The target is a bacterial PIN domain-containing protein.

Target sequence: MRIYLDLCCFNRPYDDQNQNRIRLETEAKLILQRKIRDGECTLVWSSILDLECSKNPFPERQLAIMQWRTIAAEIIWADEQVIKMASNFMELGIGNYDALHLASAIHGQANLFVSTDDRLLKRMRSVNNVLGMLPGEALAFVEKWYEN

Starting minibinder sequence: GDYAEILEFFREPRANLIKNLARAKRQYAASQKDGSVSREDLGMEKQDVAWLKELLPWARRAIKLLEENL

Predicted complex (target, then binder):
Amino acid sequence: MRIYLDLCCFNRPYDDQNQNRIRLETEAKLILQRKIRDGECTLVWSSILDLECSKNPFPERQLAIMQWRTIAAEIIWADEQVIKMASNFMELGIGNYDALHLASAIHGQANLFVSTDDRLLKRMRSVNNVLGMLPGEALAFVEKWYEN
Amino acid sequence: GDYAEILEFFREPRANLIKNLARAKRQYAASQKDGSVSREDLGMEKQDVAWLKELLPWARRAIKLLEENL
């Protein structure tokens, strides 16, 4: 199972954990990351994640997130194909950086695109090359997939 | 159209990458001279420089591609 986590997933542990949704999504994402570290799932990374991580004003958070880059099976360097695909997704109403993440995930042959952005997940429903899911949904999907 | 919007995504981060690479190089050089910096910390600073040296040229190529197709 090849998984692309967008930046909002990586940042979830640093959001307000007093909100129940944020806490549950943090826990689900951490379990997915443990499965990646244990080799049960494969992480796909991209230059778009690198670019956004470079903007992080908190060096400790940047370092923690960037450790996951070192265990990714593949780093997708967005090229003309990725940029053209992202442009097509923008015609569906997907924002420019979300379109670049999604195009990078598809170019990297990700099975799952995991995000905490409800609007993005709704708008990408017509995209057939990858499954967009919330962290909790993705965790349940991965667990069912291994049972069958 | 859409390339113009994508191009704006890259401009601010590229400027930040230039600053960050310069800072990372200065930090690594200073740490190499400071005998009290641990091997682990020195290794992480070296990795930061290497990471930014890969990322900045890629960002420049992406901007050039986008500008050529406006």

All structures and binding effects here are computed rather than measured, so they may be mistaken.

## Design 1: W51D

What happens when the binder's W51 becomes aspartate? This helix 2 tryptophan hydrogen-bonds to the target's D50 and lies against D50, S54, Q62, M66 and R69.

W51D is predicted to destabilize the complex severely, so the starting design remains the baseline. No reliable binding pose emerges. Aspartate probably costs the ring's broad contact surface while putting a negative charge near the target's D50.

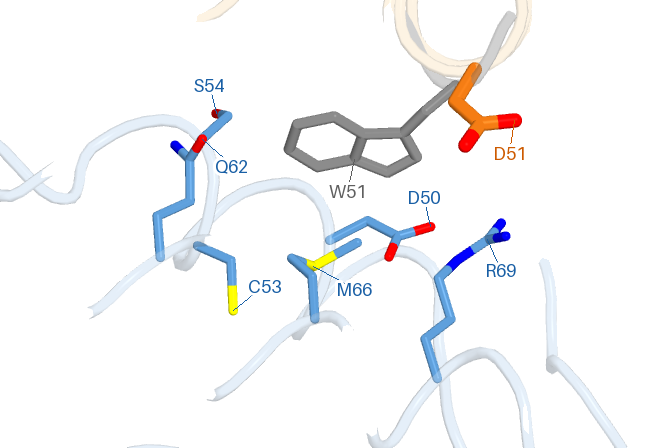
W51D laid onto the earlier pose, with the old side chain gray, the new one orange, and target residues including D50, M66 and R69 blue. Dashes in these pictures mark polar contacts in a single prediction; the text follows the consensus of the predictions, so the two can differ.

## Design 2: W51A

How does a small, neutral residue fare at the same site? W51A swaps the ring that reaches the target's D50, M66 and R69 for a methyl side chain.

It ranks far worse than the baseline, and the binder cannot be placed with confidence. Alanine adds no charge, which suggests that losing the ring is harmful enough by itself.

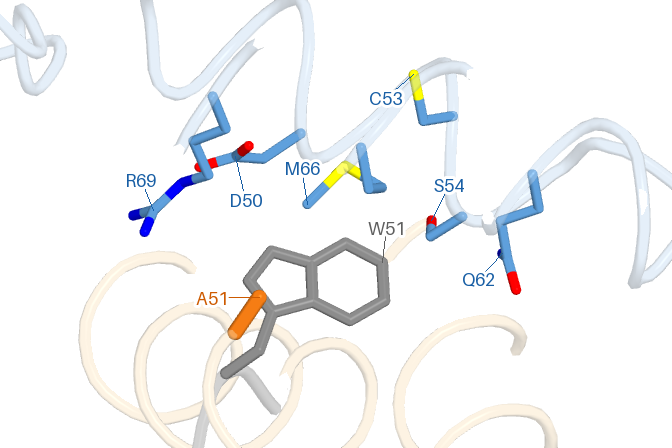
W51A with target residues D50, S54, M66 and R69.

## Design 3: L55K

The binder's L55, a turn further along helix 2, rests against the target's D50. Does a positively charged lysine suit that spot?

L55K is expected to reduce affinity sharply, and its binding geometry is uncertain. A nearby acid does not guarantee a useful salt bridge: lysine may have to shed water here while fitting less snugly than leucine.

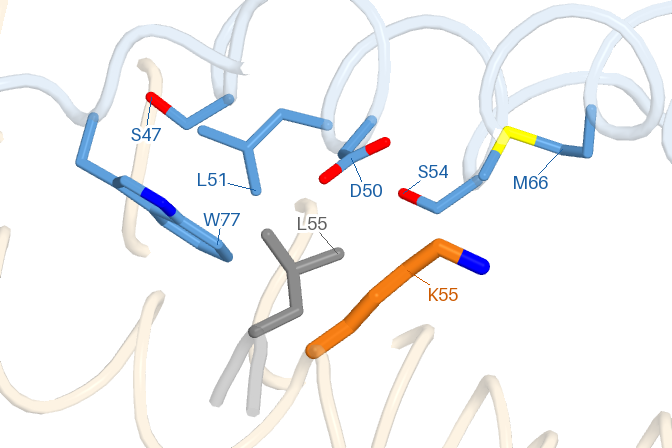
L55K among target residues D50, L51 and W77.

## Design 4: W58G

What does glycine do in place of the binder's W58? From helix 2, this tryptophan touches the target's S47, I48, L51, W77 and A78, and hydrogen-bonds to the A78 backbone.

W58G is predicted to be highly damaging, with no dependable model of the complex. Removing the side chain presumably sacrifices both packing and the hydrogen bond, and glycine may also loosen the helix.

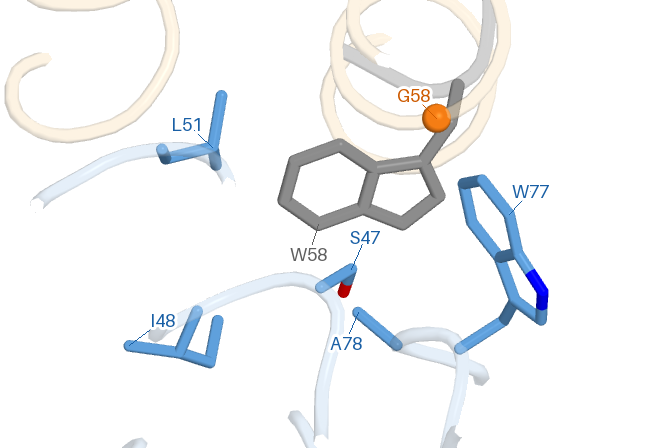
W58G with target residues I48, L51, W77 and A78.

## Design 5: L65W

Near the end of helix 2, the binder's L65 contacts the target's E80. What if it becomes a bulkier tryptophan?

L65W is predicted to boost binding and becomes the baseline. W65 keeps the contact with the target's E80 and extends to I83 and K84, while the binder's L66 now meets I83 too. The larger ring likely helps by covering I83 and the nonpolar stems of its charged neighbours.

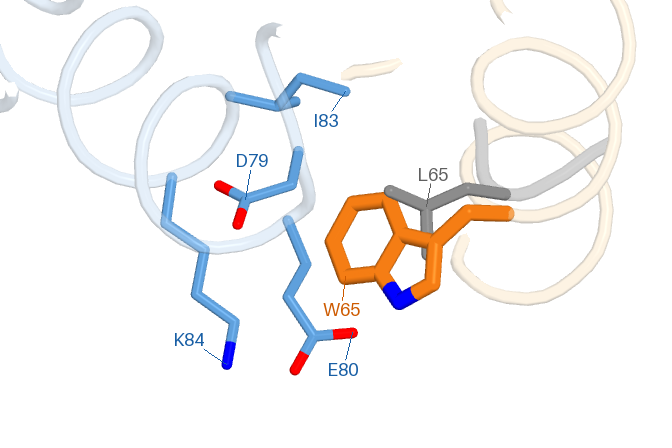
L65W beside target residues E80, I83 and K84.

## Design 6: P13F

The binder's P13 sits in helix 1 against the target's L51 and K55. How does phenylalanine compare?

P13F ranks far worse than the new baseline. F13 touches only L51. Elsewhere, the binder's I6 loses the target's L100 and its F10 loses L51, although helix 2 picks up contacts. The bulky ring may displace helix 1, or proline may set a local shape that the interface needs.

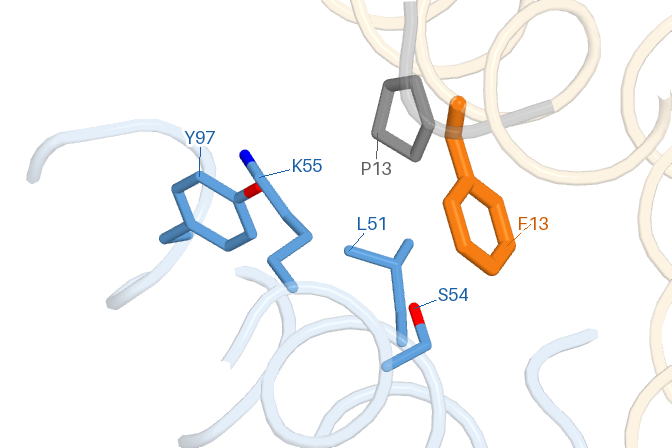
P13F near target residues L51, K55 and Y97.

## Design 7: Y3H

Can histidine stand in for the binder's Y3, which leans on the target's I83 and S87 from the start of helix 1?

Y3H is predicted to diminish binding greatly. H3 only grazes S87 and no longer reaches I83. The binder's I6 and P13 also lose contacts, despite some gains on helix 2. A smaller, more polar ring probably covers this patch poorly.

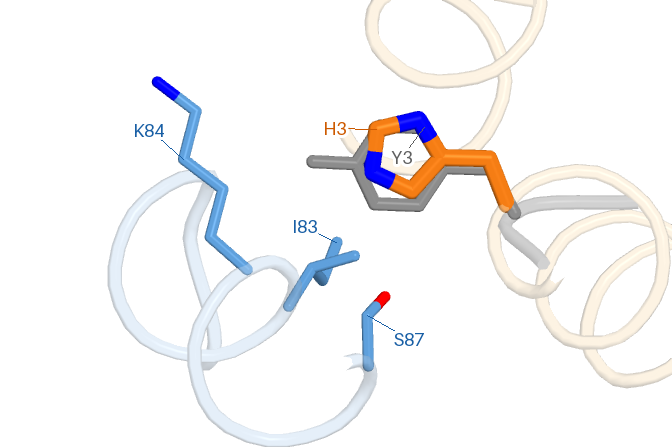
Y3H with target residues I83, K84 and S87.

## Design 8: L17A

What comes of trimming the binder's L17 to alanine? In the baseline, this helix 1 leucine brushes the target's L51 and S54.

L17A is predicted to be tolerated, with no clear gain, and is not carried forward. A17 makes no consistent target contact, while the binder's F10 gains the target's I48 and L100. The leucine apparently contributes little to the interface.

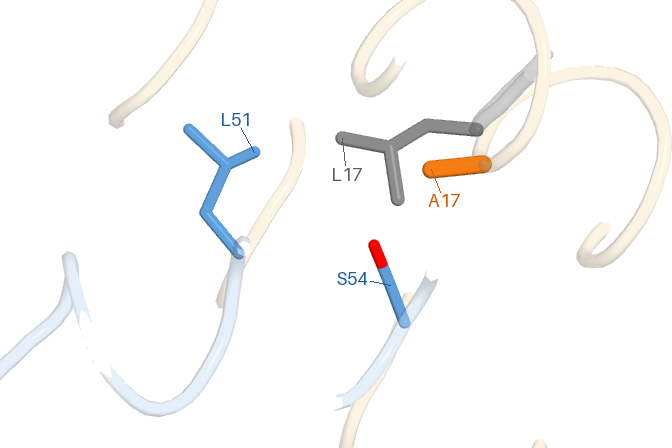
L17A beside target residues L51 and S54.

## Design 9: E12V

The binder's E12, on helix 1, makes glancing contact with the target's K55. What is the effect of an uncharged valine?

E12V is expected to leave affinity about the same, so the baseline stands. V12 has no lasting contact with the target. Any attraction between glutamate and K55 may be worth little, as is common for charges exposed to water.

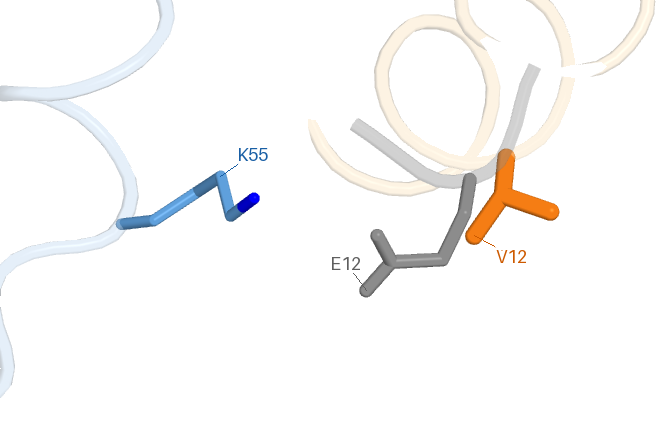
E12V with the target's K55.

## Design 10: E5Q

Does charge matter at the binder's E5, which lies against the target's M90? E5Q puts a neutral amide of similar size at this helix 1 position.

The design ranks about level with the baseline and is not kept. Q5 still touches M90, suggesting that this contact relies on the carbon chain both residues share.

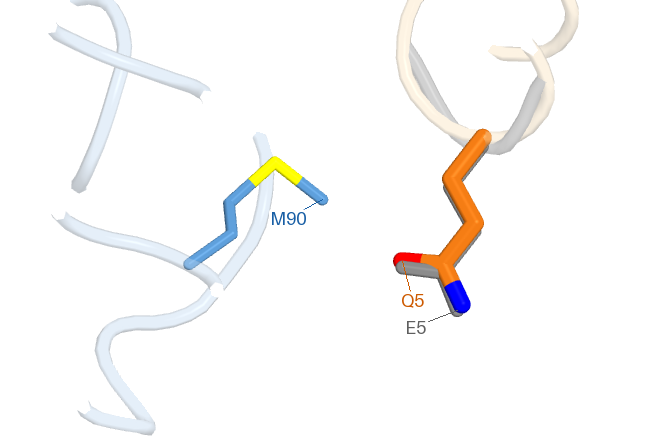
E5Q next to the target's M90.

## Design 11: W58T

How does threonine behave in place of the binder's W58, whose ring spans the target's S47, I48, L51, W77 and A78?

W58T is predicted to destabilize the complex greatly, and no trustworthy pose results. Threonine can form hydrogen bonds, but it is probably too short to fill this space or reach the target's A78 backbone as tryptophan does.

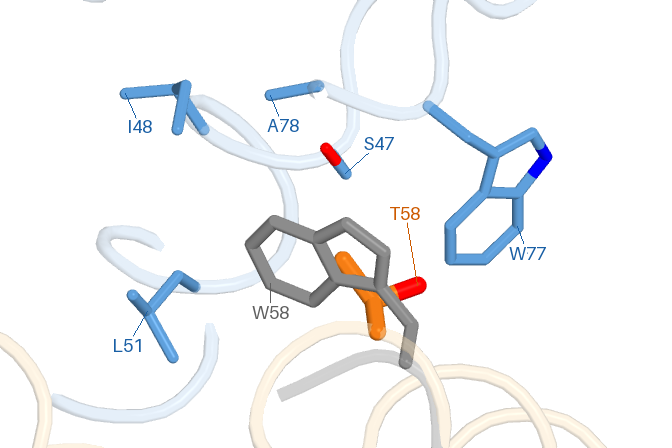
W58T laid onto the earlier pose, with target residues I48, L51, W77 and A78.

## Design 12: W51N

In the current baseline, the binder's W51 nestles against the target's D50, S54 and M66. Could asparagine take over?

W51N is expected to reduce affinity steeply, leaving the binder's placement unresolved. Asparagine can donate a hydrogen bond, as tryptophan can, so that ability alone seems insufficient without the ring's reach and surface.

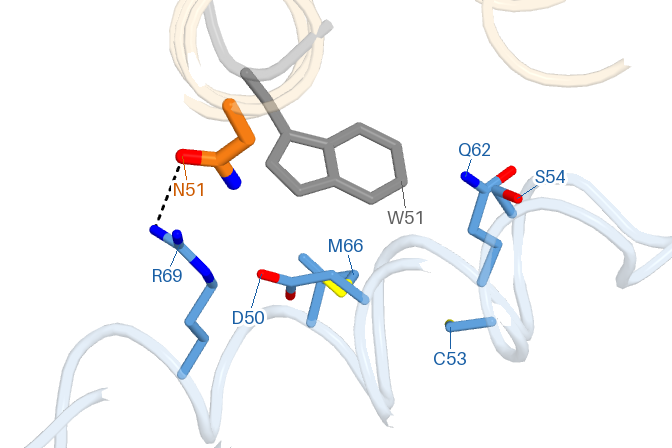
W51N among target residues D50, S54 and M66.

## Design 13: L66M

What changes if the binder's L66, touching the target's I83 from the end of helix 2, becomes methionine?

L66M is predicted to have little effect on binding, and the baseline keeps leucine. M66 still meets I83, with a few contacts shifting elsewhere. Either medium-sized hydrophobic side chain appears adequate here.

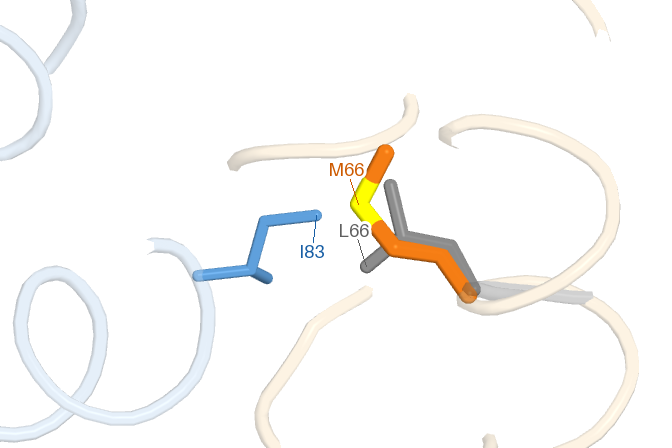
L66M beside the target's I83.

## Design 14: W51D with W65 present

Does W51D play out differently in a binder that carries L65W? The mutation again replaces the ring lying on the target's D50, S54 and M66.

It ranks far worse than the baseline, again without a credible pose. The added packing at the binder's W65 evidently cannot make up for losing W51.

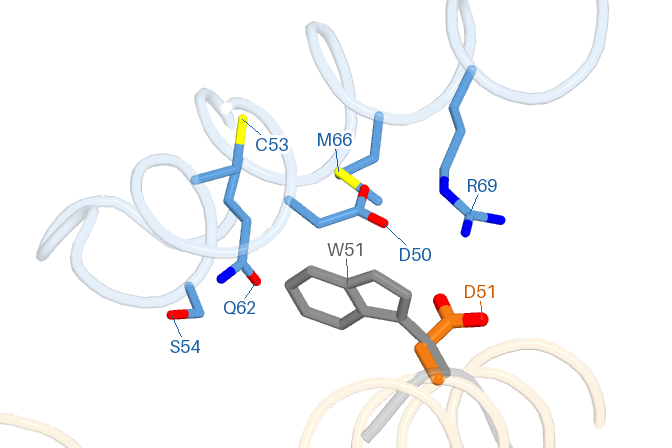
W51D laid onto the earlier pose, with target residues D50, S54, M66 and R69.

## Design 15: W58A

What about helix-friendly alanine at the binder's W58, where the ring sits between the target's S47, I48 and L51 and its W77–A78 loop?

W58A is predicted to be very damaging, and the bound arrangement is unclear. Since alanine fares poorly along with glycine and threonine, the missing ring is a likelier common cause than a weakened helix.

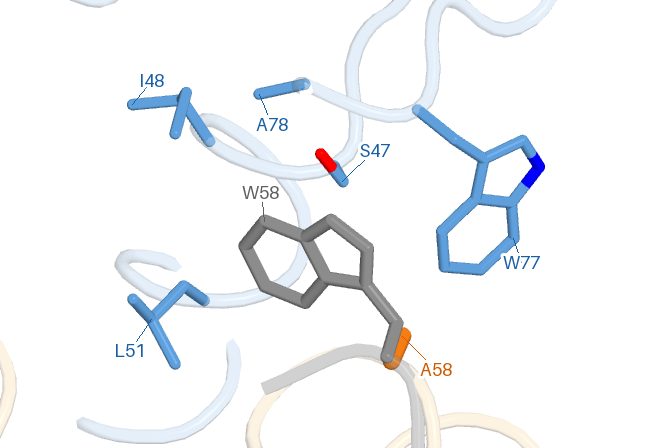
W58A with target residues S47, I48, L51, W77 and A78.

## Design 16: L55N

Is a neutral polar residue a match for the target's D50? L55N replaces the binder leucine that touches it with a similarly sized asparagine.

The mutation is predicted to diminish binding markedly, with no well-defined pose. Taken with L55K, this suggests that the site needs a nonpolar side chain, perhaps to support the binder's flanking W51 and W58.

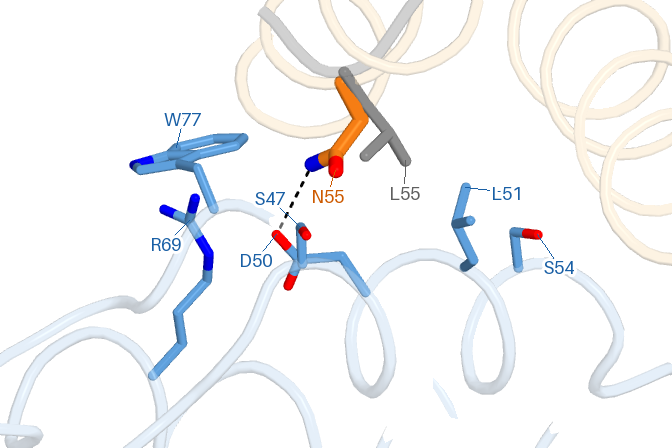
L55N near target residues D50, L51 and W77.

## Design 17: F9I

The binder's F9, on helix 1, contacts the target's Y97 in the baseline. How does a smaller, branched isoleucine do?

F9I is expected to enhance affinity substantially and becomes the baseline. I9 touches the target's N96, Y97 and L100. The binder's E5 gains a hydrogen bond to the target's N96, and its F10 gains the target's I48 and I83, though its I6 loses S87. Isoleucine may let helix 1 settle more closely than the bulky ring allows.

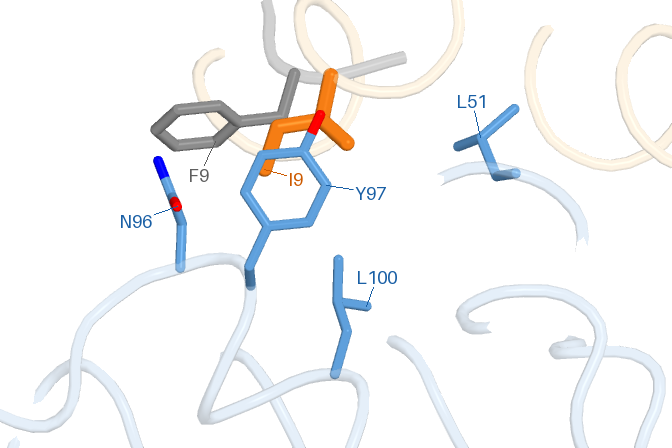
F9I with target residues L51, N96, Y97 and L100.

## What this target wants

The best design overall carries L65W and F9I, ranks far better than the start, and has a confidently predicted interface.

Final sequence: GDYAEILEIFREPRANLIKNLARAKRQYAASQKDGSVSREDLGMEKQDVAWLKELLPWARRAIKWLEENL

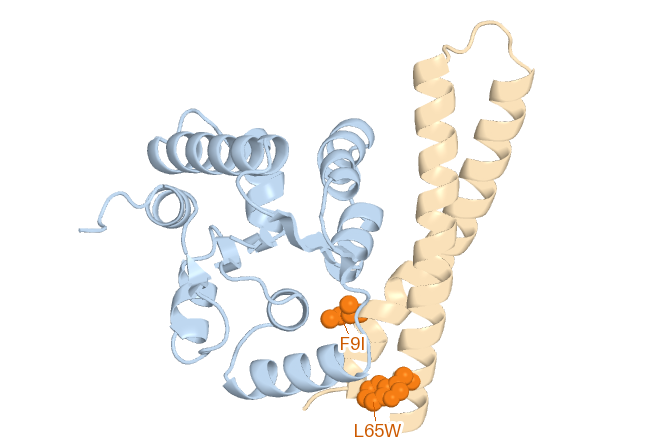
The whole final complex, with the target pale blue, the binder pale orange, and the side chains changed by F9I and L65W as orange spheres.

The predictions favor large rings along the binder's helix 2. W51 covers the target's surface around D50 and M66, and W58 fits beside its I48, L51 and W77, each adding a hydrogen bond. Between them, the binder's L55 is preferred to lysine or asparagine. Further along, W65 extends the interface over the target's E80, I83 and K84.

On helix 1, fit appears to matter more than size. The predictions favor the binder's Y3 against the target's I83 and S87, a branched I9 against N96, Y97 and L100, and a compact P13 against L51. The binder's I6 and F10 add hydrophobic packing and its E54 forms a salt bridge with the target's R69, though no mutation tests them. Binder positions 5, 12, 17 and 66 look more forgiving, at least for the substitutions tried with F9 still present.

The changes to avoid in the binder, by these predictions, are shrinking W51 or W58, making L55 polar or charged, replacing Y3 with histidine, and putting a bulky ring at P13.